The antibody Fv in this example covers a patch of POP5, a protein subunit of ribonuclease P/MRP from Ogataea. The patch consists of one face of a helix near the C-terminus, a neighboring strand and the loop that follows that strand. Every structure and outcome here is computed, so "better" and "worse" describe a predicted interface and never a measured affinity.

Target: MVRLKSRYILFEIIYPEPAEFFYRSRKDAILALHRPCDAKITPKLLVQEIKTALQNNFGDYGLSMAVSLSIKYFSNRTSTGIIRIHRDNVRYIVAALTLIRQLRGQDVIIKCSAVSGSIKKCEDKAIELSKQLMVDVNLLELFEDEDEK

Starting Fv: VH: EVQLQESGPSLVKPSQTLSLTCSVTGDSVTSGYWSWIRKFPGNKLEYMGYINPDGSTVYHPSLKSRISITRDTSKNQYYLQLNSVTTEDTATYYCASDNGGVWGAGTTVTVSS VL: DIVLTQSPATLSVTPGDSVSLSCRASQSVLINLHWYQQKSHESPRLLIKYAMLLQSGIPSRFSGSGSGTDFTLSINSVETEDFGMYFCQQSFNQHLTFGGGTKLEIK

Backbone model:
Amino acid sequence: MVRLKSRYILFEIIYPEPAEFFYRSRKDAILALHRPCDAKITPKLLVQEIKTALQNNFGDYGLSMAVSLSIKYFSNRTSTGIIRIHRDNVRYIVAALTLIRQLRGQDVIIKCSAVSGSIKKCEDKAIELSKQLMVDVNLLELFEDEDEK
Amino acid sequence: EVQLQESGPSLVKPSQTLSLTCSVTGDSVTSGYWSWIRKFPGNKLEYMGYINPDGSTVYHPSLKSRISITRDTSKNQYYLQLNSVTTEDTATYYCASDNGGVWGAGTTVTVSS
Amino acid sequence: DIVLTQSPATLSVTPGDSVSLSCRASQSVLINLHWYQQKSHESPRLLIKYAMLLQSGIPSRFSGSGSGTDFTLSINSVETEDFGMYFCQQSFNQHLTFGGGTKLEIK
């Protein structure tokens, strides 16, 4: 008997559409792009959206690729999550994430930011991305303050 | 400058509904997330919940059956209702901005017969 | 719920001492950990956002570090105005939680 190995997919939900409200600075615009996702988005909703994308684009065969799919954790406030899936099915799940264009009526891009055999490596990558975002936001704040003078 | 001020009763009887108002000046109640936080005797803080820009709410699971956060955009106010209170709900209640940068002064509410 | 455990519960120091306050999360919160100060009869005051970003108007003797599950607030050369309660708070998931607090008091 061969035991199947899992892979972990770090994903980010990005909101590309222009904000409907006035931005006070470029810092605010960048934060809006990486804004918290809708509080009603849940792991169960995301699993269903992935399965729907697989069904619509690949039929019953594609849906069968989601049998071992689970979301290990998800954060609305960071718009990030980690999917556990069988290694042979990773590319179908990555394709499904790319094909999802809306969540709860809002346009999204779901970015696959890492694929690893270790959930710890996905967590470390998420930490790195969050730190880089904070660095970029601080740099833009300094430049915008100088321009206002 | 953003300012928040809590108002409401300082005494509520057990089993009744606690109702508090937060008045917001210097920003719109629709432009961010607006929170209710309480501090118990013994210096413990509880994040009760918040209202999103779109009007949807997120509540602490332990309070979900009893709590309601709403707003009135014409008055630029948002509200806390906590149903079926007990003496364990005695606390200082704060309203706060999304990022925790601005807090109201707090209002102490005692639940007692 | 993500449980935040702060230690020590109480820290007694003399002005001029340097101190470190610990916050440990029950699961990774990445860098979504924030620090607040609350003095007697005052509202909480935000000190540090995202583990390490010192807020405007906060003295540079305050600093934050850590990521994942282990976070530290450091105060270099404690001043008399620094005594009070310190809380960590996570914003990783939608159910925001506070730590139990550390009381910083004069020895």

HC is the heavy chain and LC the light chain, each numbered sequentially rather than by an antibody scheme. At the start, LC makes the substantial contacts. Along the target helix, LC L30 rests on A126 and I127, LC S67 on I127, LC I31 on S130 and K131, LC M52 on K131, and LC Y50 and L53 on M134. LC F92 lies against target Y73 and S75 in the strand, while LC Q94 and L96 meet target N76 and R77 in the loop. Each step is compared with the parent, meaning the best design so far.

The first step swaps Y to T at position 50 of LC, and predicted binding is severely impaired. In the parent, this CDR-L2 tyrosine lies against target M134, a natural pairing of an aromatic ring with a flexible, sulfur-containing side chain. Threonine is short and branched and may fit that space poorly. The model cannot place the variant with confidence, so there are no new contacts to inspect, and the parent stays.

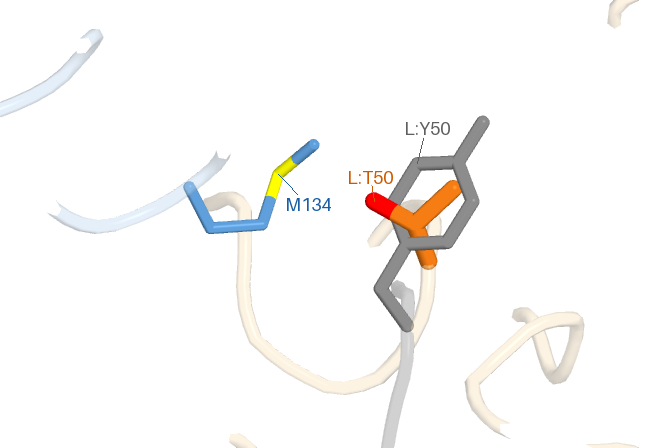
Y to T at LC position 50 beside target M134, with the old side chain in gray, the new one in orange and target residues in blue. In every panel, a dashed line is a polar contact in that particular model; the text follows the consensus of the predictions, so the two can differ.

Next come two LC swaps, N to Q at position 32 and L to K at position 53, and the predicted verdict is unfavorable. LC N32 only grazes target T78, while LC L53 gives target M134 a hydrophobic neighbor. Trading that leucine for a charge could cost packing, but without a reliable pose the blame cannot be divided. Neither swap is kept.

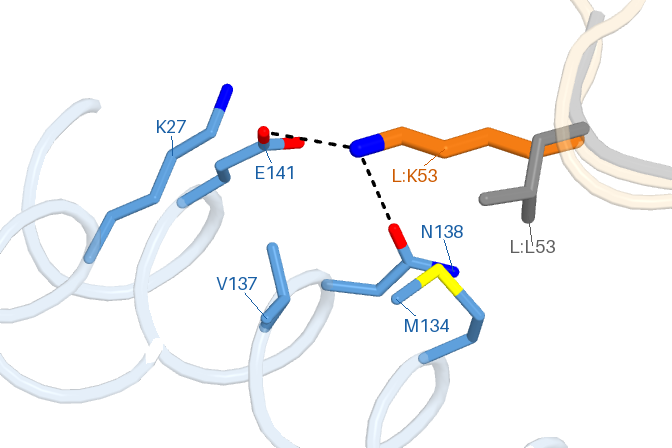
L to K at LC position 53, with target K27, M134, V137, N138 and E141.

From what the model says, Y to E at position 33 of HC likely diminishes binding. The CDR-H1 tyrosine just brushes target P36, and the glutamate variant has no dependable placement. So light a contact does little to explain the loss. The parent is unchanged.

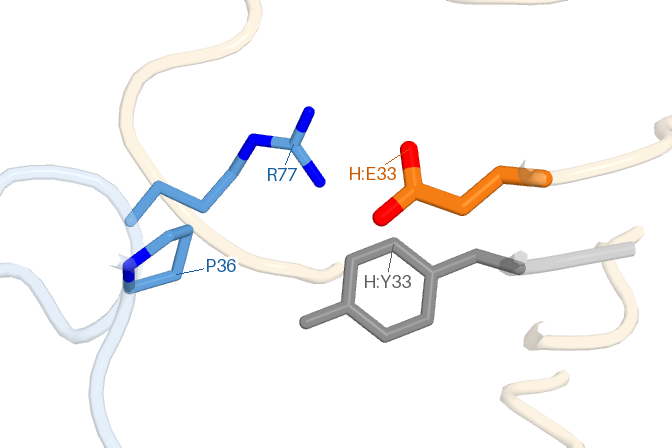
Y to E at HC position 33, with target P36 and R77.

Combining Y to E at position 33 of HC with L to K at position 53 of LC scores as strongly detrimental. The parent's touch on target P36 and its leucine against target M134 give way to an uncertain pose. The drop is larger than with the glutamate alone, suggesting that the lysine adds a cost in this background. The pair is dropped.

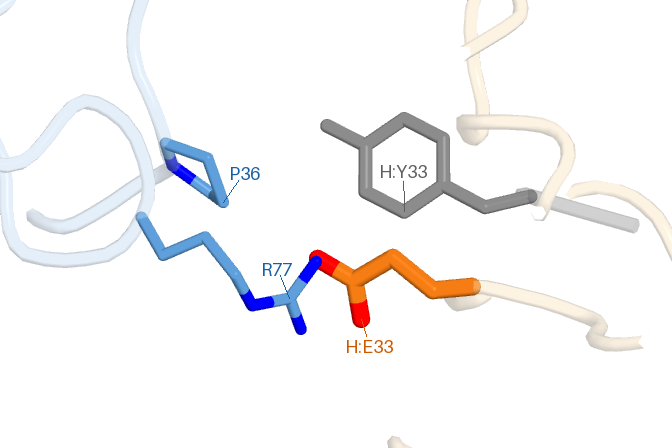
Y to E at HC position 33, shown near target P36 and R77.

With V to I at position 29 and N to D at position 93, both in LC, the predicted grip is tighter than before. Position 29 has no lasting target contact with either residue. LC N93 grazes target S75 and R77, whereas D93 grazes only R77. The new feature is a hydrogen bond from the backbone of LC S91 to target R77. An aspartate near an arginine is electrostatically sensible, and a larger residue at 29 might adjust the loops, but neither swap is tested alone. Both enter the new parent.

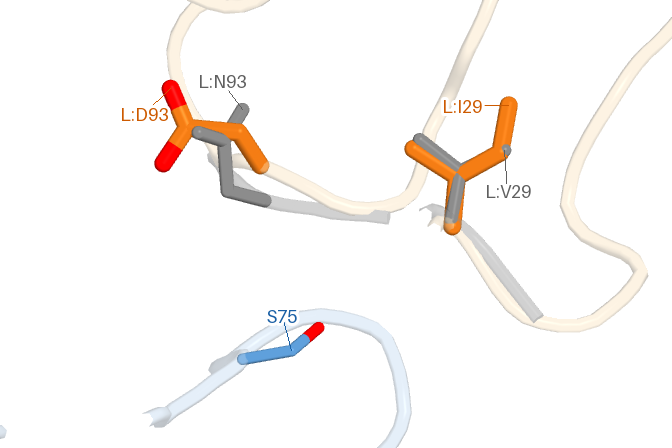
N to D at LC position 93 and V to I at LC position 29, with target S75.

Under N to L at position 52 of HC, predicted binding is preserved. The CDR-H2 asparagine makes a faint contact with target A39, and the leucine makes no consistent contact at all. That touch appears to be worth little. With nothing gained, the parent stays.

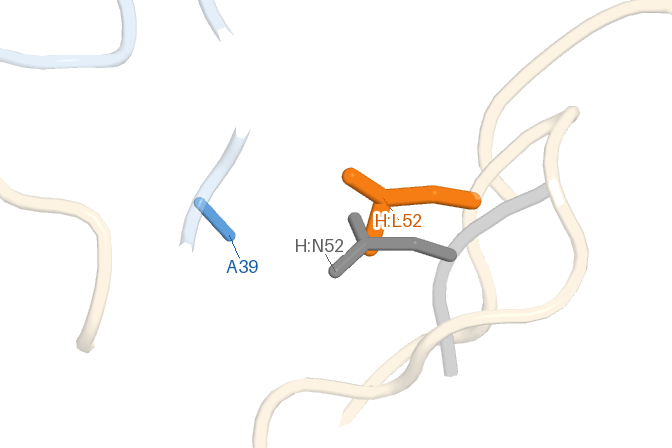
N to L at HC position 52, with target A39.

Looking at Y to R at position 50 of LC, the computed verdict is strongly unfavorable. The ring on target M134 becomes a long, positively charged side chain, and the model loses confidence in the complex. A charge is plausibly a poor match for the methionine surface. The tyrosine is retained.

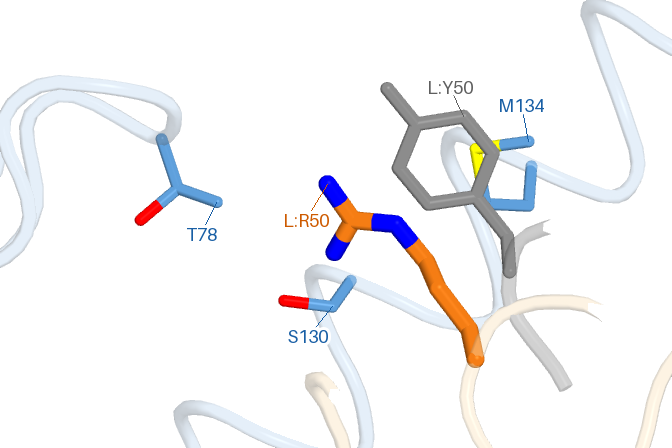
Y to R at LC position 50, with target T78, S130 and M134.

The model says that Y to R at position 33 of HC, together with L to R at position 96 of LC, likely diminishes binding a great deal. In the parent, HC Y33 brushes target R77 and LC L96 packs against it. No trustworthy pose emerges, but two added positive charges around an arginine make repulsion a reasonable guess. Their separate effects are unknown, and both are discarded.

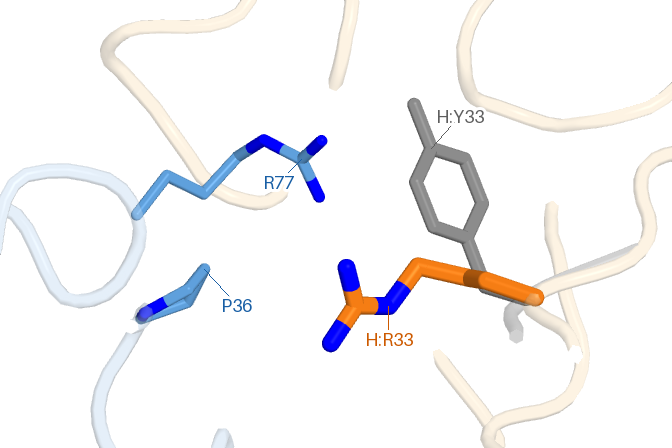
Y to R at HC position 33, laid onto the parent's pose, with target P36 and R77.

On its own, N to Q at position 32 of LC scores as beneficial in the model. Asparagine hardly reaches target T78, while glutamine packs against it. One extra methylene apparently closes the gap while keeping the same polar amide. The earlier loss with this swap may therefore reflect its lysine partner or the older parent. LC Q32 is carried forward.

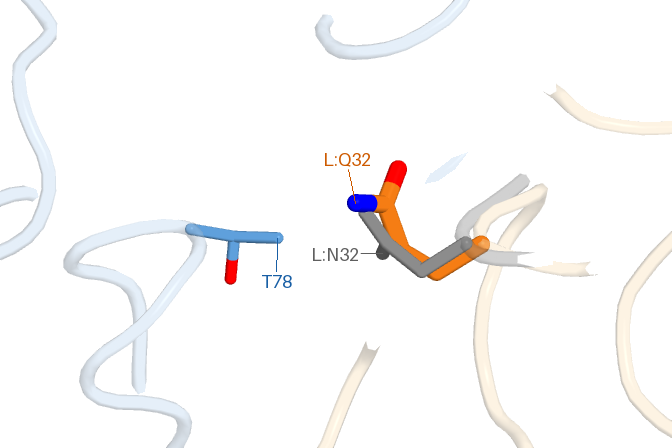
N to Q at LC position 32, with target T78.

After V to I at position 29 of HC, the modelled grip is no tighter or looser than before. Neither residue holds a contact with the target, so a conservative change here has little to act on. The valine stays.

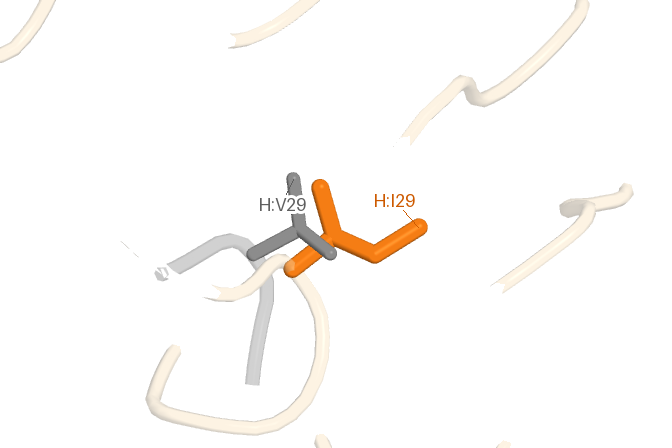
V to I at HC position 29, with no target residue close enough to draw.

Under D to W at position 98 of HC and Q to V at position 94 of LC, predicted binding is badly impaired. HC D98 has no stable target contact, and LC Q94 skims target A39, N76 and R77. The variant cannot be placed reliably. A bulky tryptophan might crowd CDR-H3, or valine might suit the polar target loop poorly, but the contacts do not settle it. Neither is kept.

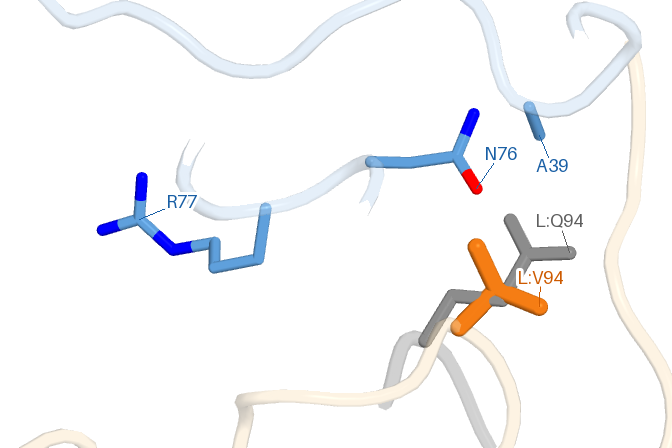
Q to V at LC position 94, with target A39, N76 and R77.

For N to L at position 52 of HC plus L to K at position 53 of LC, the predicted verdict is favorable. HC position 52 stays off the target before and after. LC position 53 gives up packing on target M134, and the lysine reaches farther along the helix to form a hydrogen bond with N138 and a salt bridge with E141. Since the HC swap was neutral alone on an earlier parent, the lysine is the likelier contributor. It appeared in two losing pairs before, so its value seems to depend on the surrounding design. Both swaps join the parent.

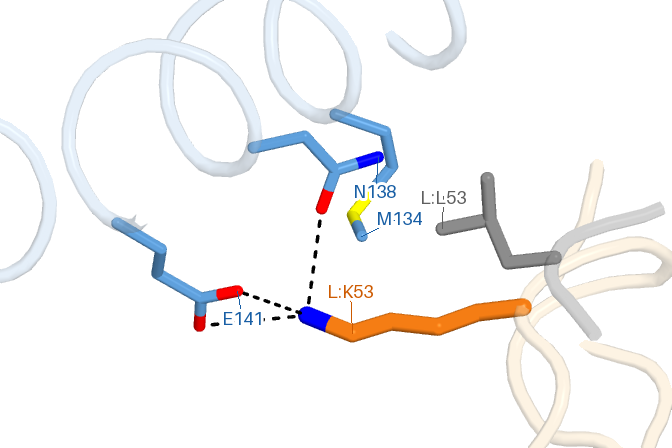
L to K at LC position 53, with target M134, N138 and E141.

Going by the model, Y to E at position 33 and D to N at position 98, both in HC, likely enhance binding. The tyrosine's glancing contact with target R77 becomes a salt bridge from HC E33, while position 98 loses its own faint touch on R77. The charge pairing is attractive, yet the same glutamate hurt the starting design. Perhaps the intervening swaps position R77 better, or removing the aspartate avoids crowding two acids together. The gain belongs to the pair, and both are carried forward.

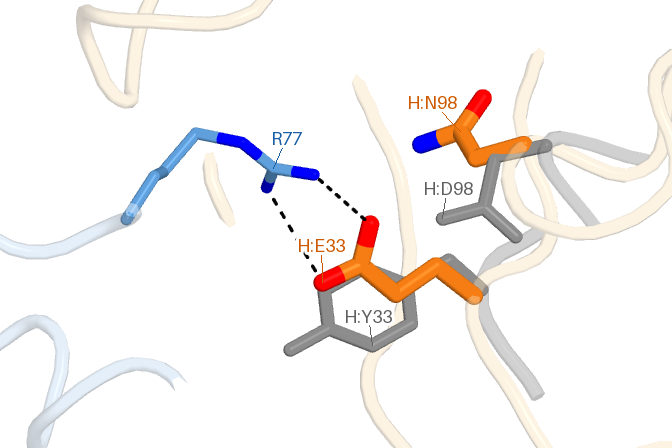
Y to E at HC position 33 and D to N at HC position 98, with target R77.

Y to G at position 50 of LC scores as inconsequential for predicted binding. Glycine scarcely touches target M134, but LC M52 now packs against it and may compensate. The ring is thus dispensable in this parent. Threonine and arginine may have failed because their side chains fit badly, or because those earlier parents had less support elsewhere. The parent keeps its tyrosine.

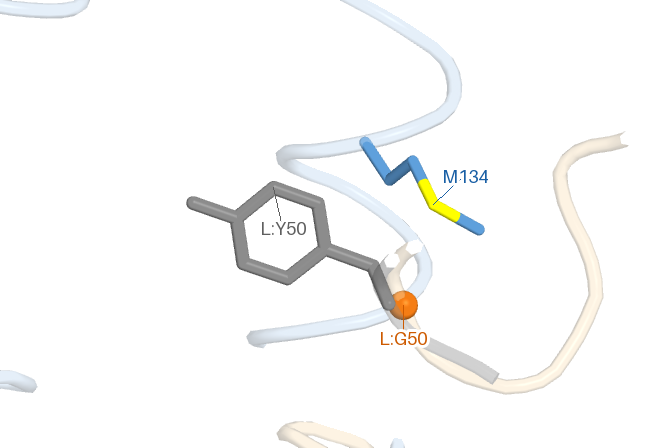
Y to G at LC position 50, with target M134.

With N to T at position 99 of HC, the computed grip is about the same as before. This CDR-H3 position makes no sustained target contact with either small polar residue, which fits the lack of change. The swap is not kept.

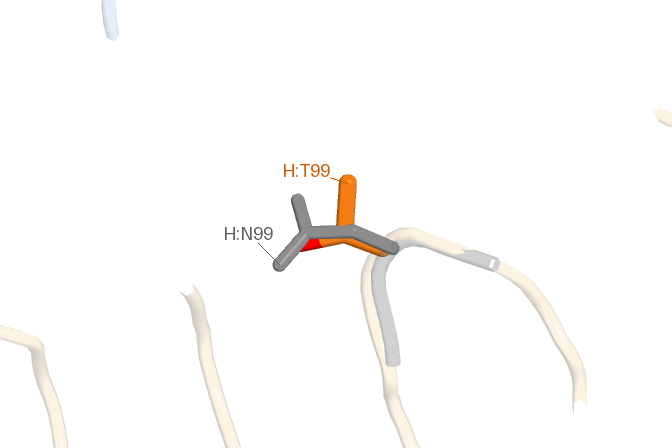
N to T at HC position 99, with no target residue near enough to show.

The best design overall is the parent formed in step 13: VH: EVQLQESGPSLVKPSQTLSLTCSVTGDSVTSGEWSWIRKFPGNKLEYMGYILPDGSTVYHPSLKSRISITRDTSKNQYYLQLNSVTTEDTATYYCASNNGGVWGAGTTVTVSS VL: DIVLTQSPATLSVTPGDSVSLSCRASQSILIQLHWYQQKSHESPRLLIKYAMKLQSGIPSRFSGSGSGTDFTLSINSVETEDFGMYFCQQSFDQHLTFGGGTKLEIK

It carries E33, L52 and N98 in HC, and I29, Q32, K53 and D93 in LC. Its predicted interface is confident and far better than the starting one.

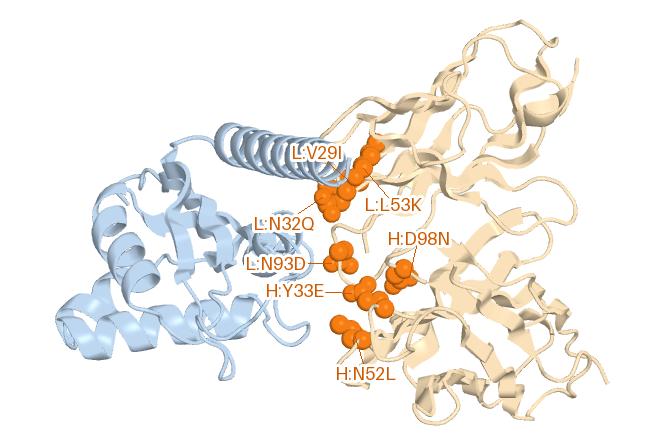
The whole final complex, with the target in pale blue, the binder in pale orange and side chains that differ from the start as orange spheres.

On the target helix, the predictions favor hydrophobic coverage with a positive charge at the far end. LC L30 and I31, helped by S67, cover target A126, I127, S130 and K131, although none of the three is varied here. Target M134 seems to want a nonpolar neighbor, supplied by LC Y50 or, without that ring, by M52. LC K53 suits target N138 and E141 in the later background.

On the strand and loop, LC F92 and S28 pack against target Y73 and make backbone hydrogen bonds to S75 and Y73, respectively. Target T78 favors the reach of glutamine at LC 32. Target R77 is the hub, with a salt bridge from HC E33, hydrogen bonds from HC Y50 and the LC S91 backbone, and packing from LC L96.

The predictions argue against surrounding target R77 with positive charge, placing threonine or arginine at LC 50, and pairing tryptophan at HC 98 with valine at LC 94. Single swaps at HC 29, 52 and 99 offer little. The charged residues at HC 33 and LC 53 appear in improved designs only once other contacts are in place and a second swap accompanies each, so neither should be assumed to help a different parent.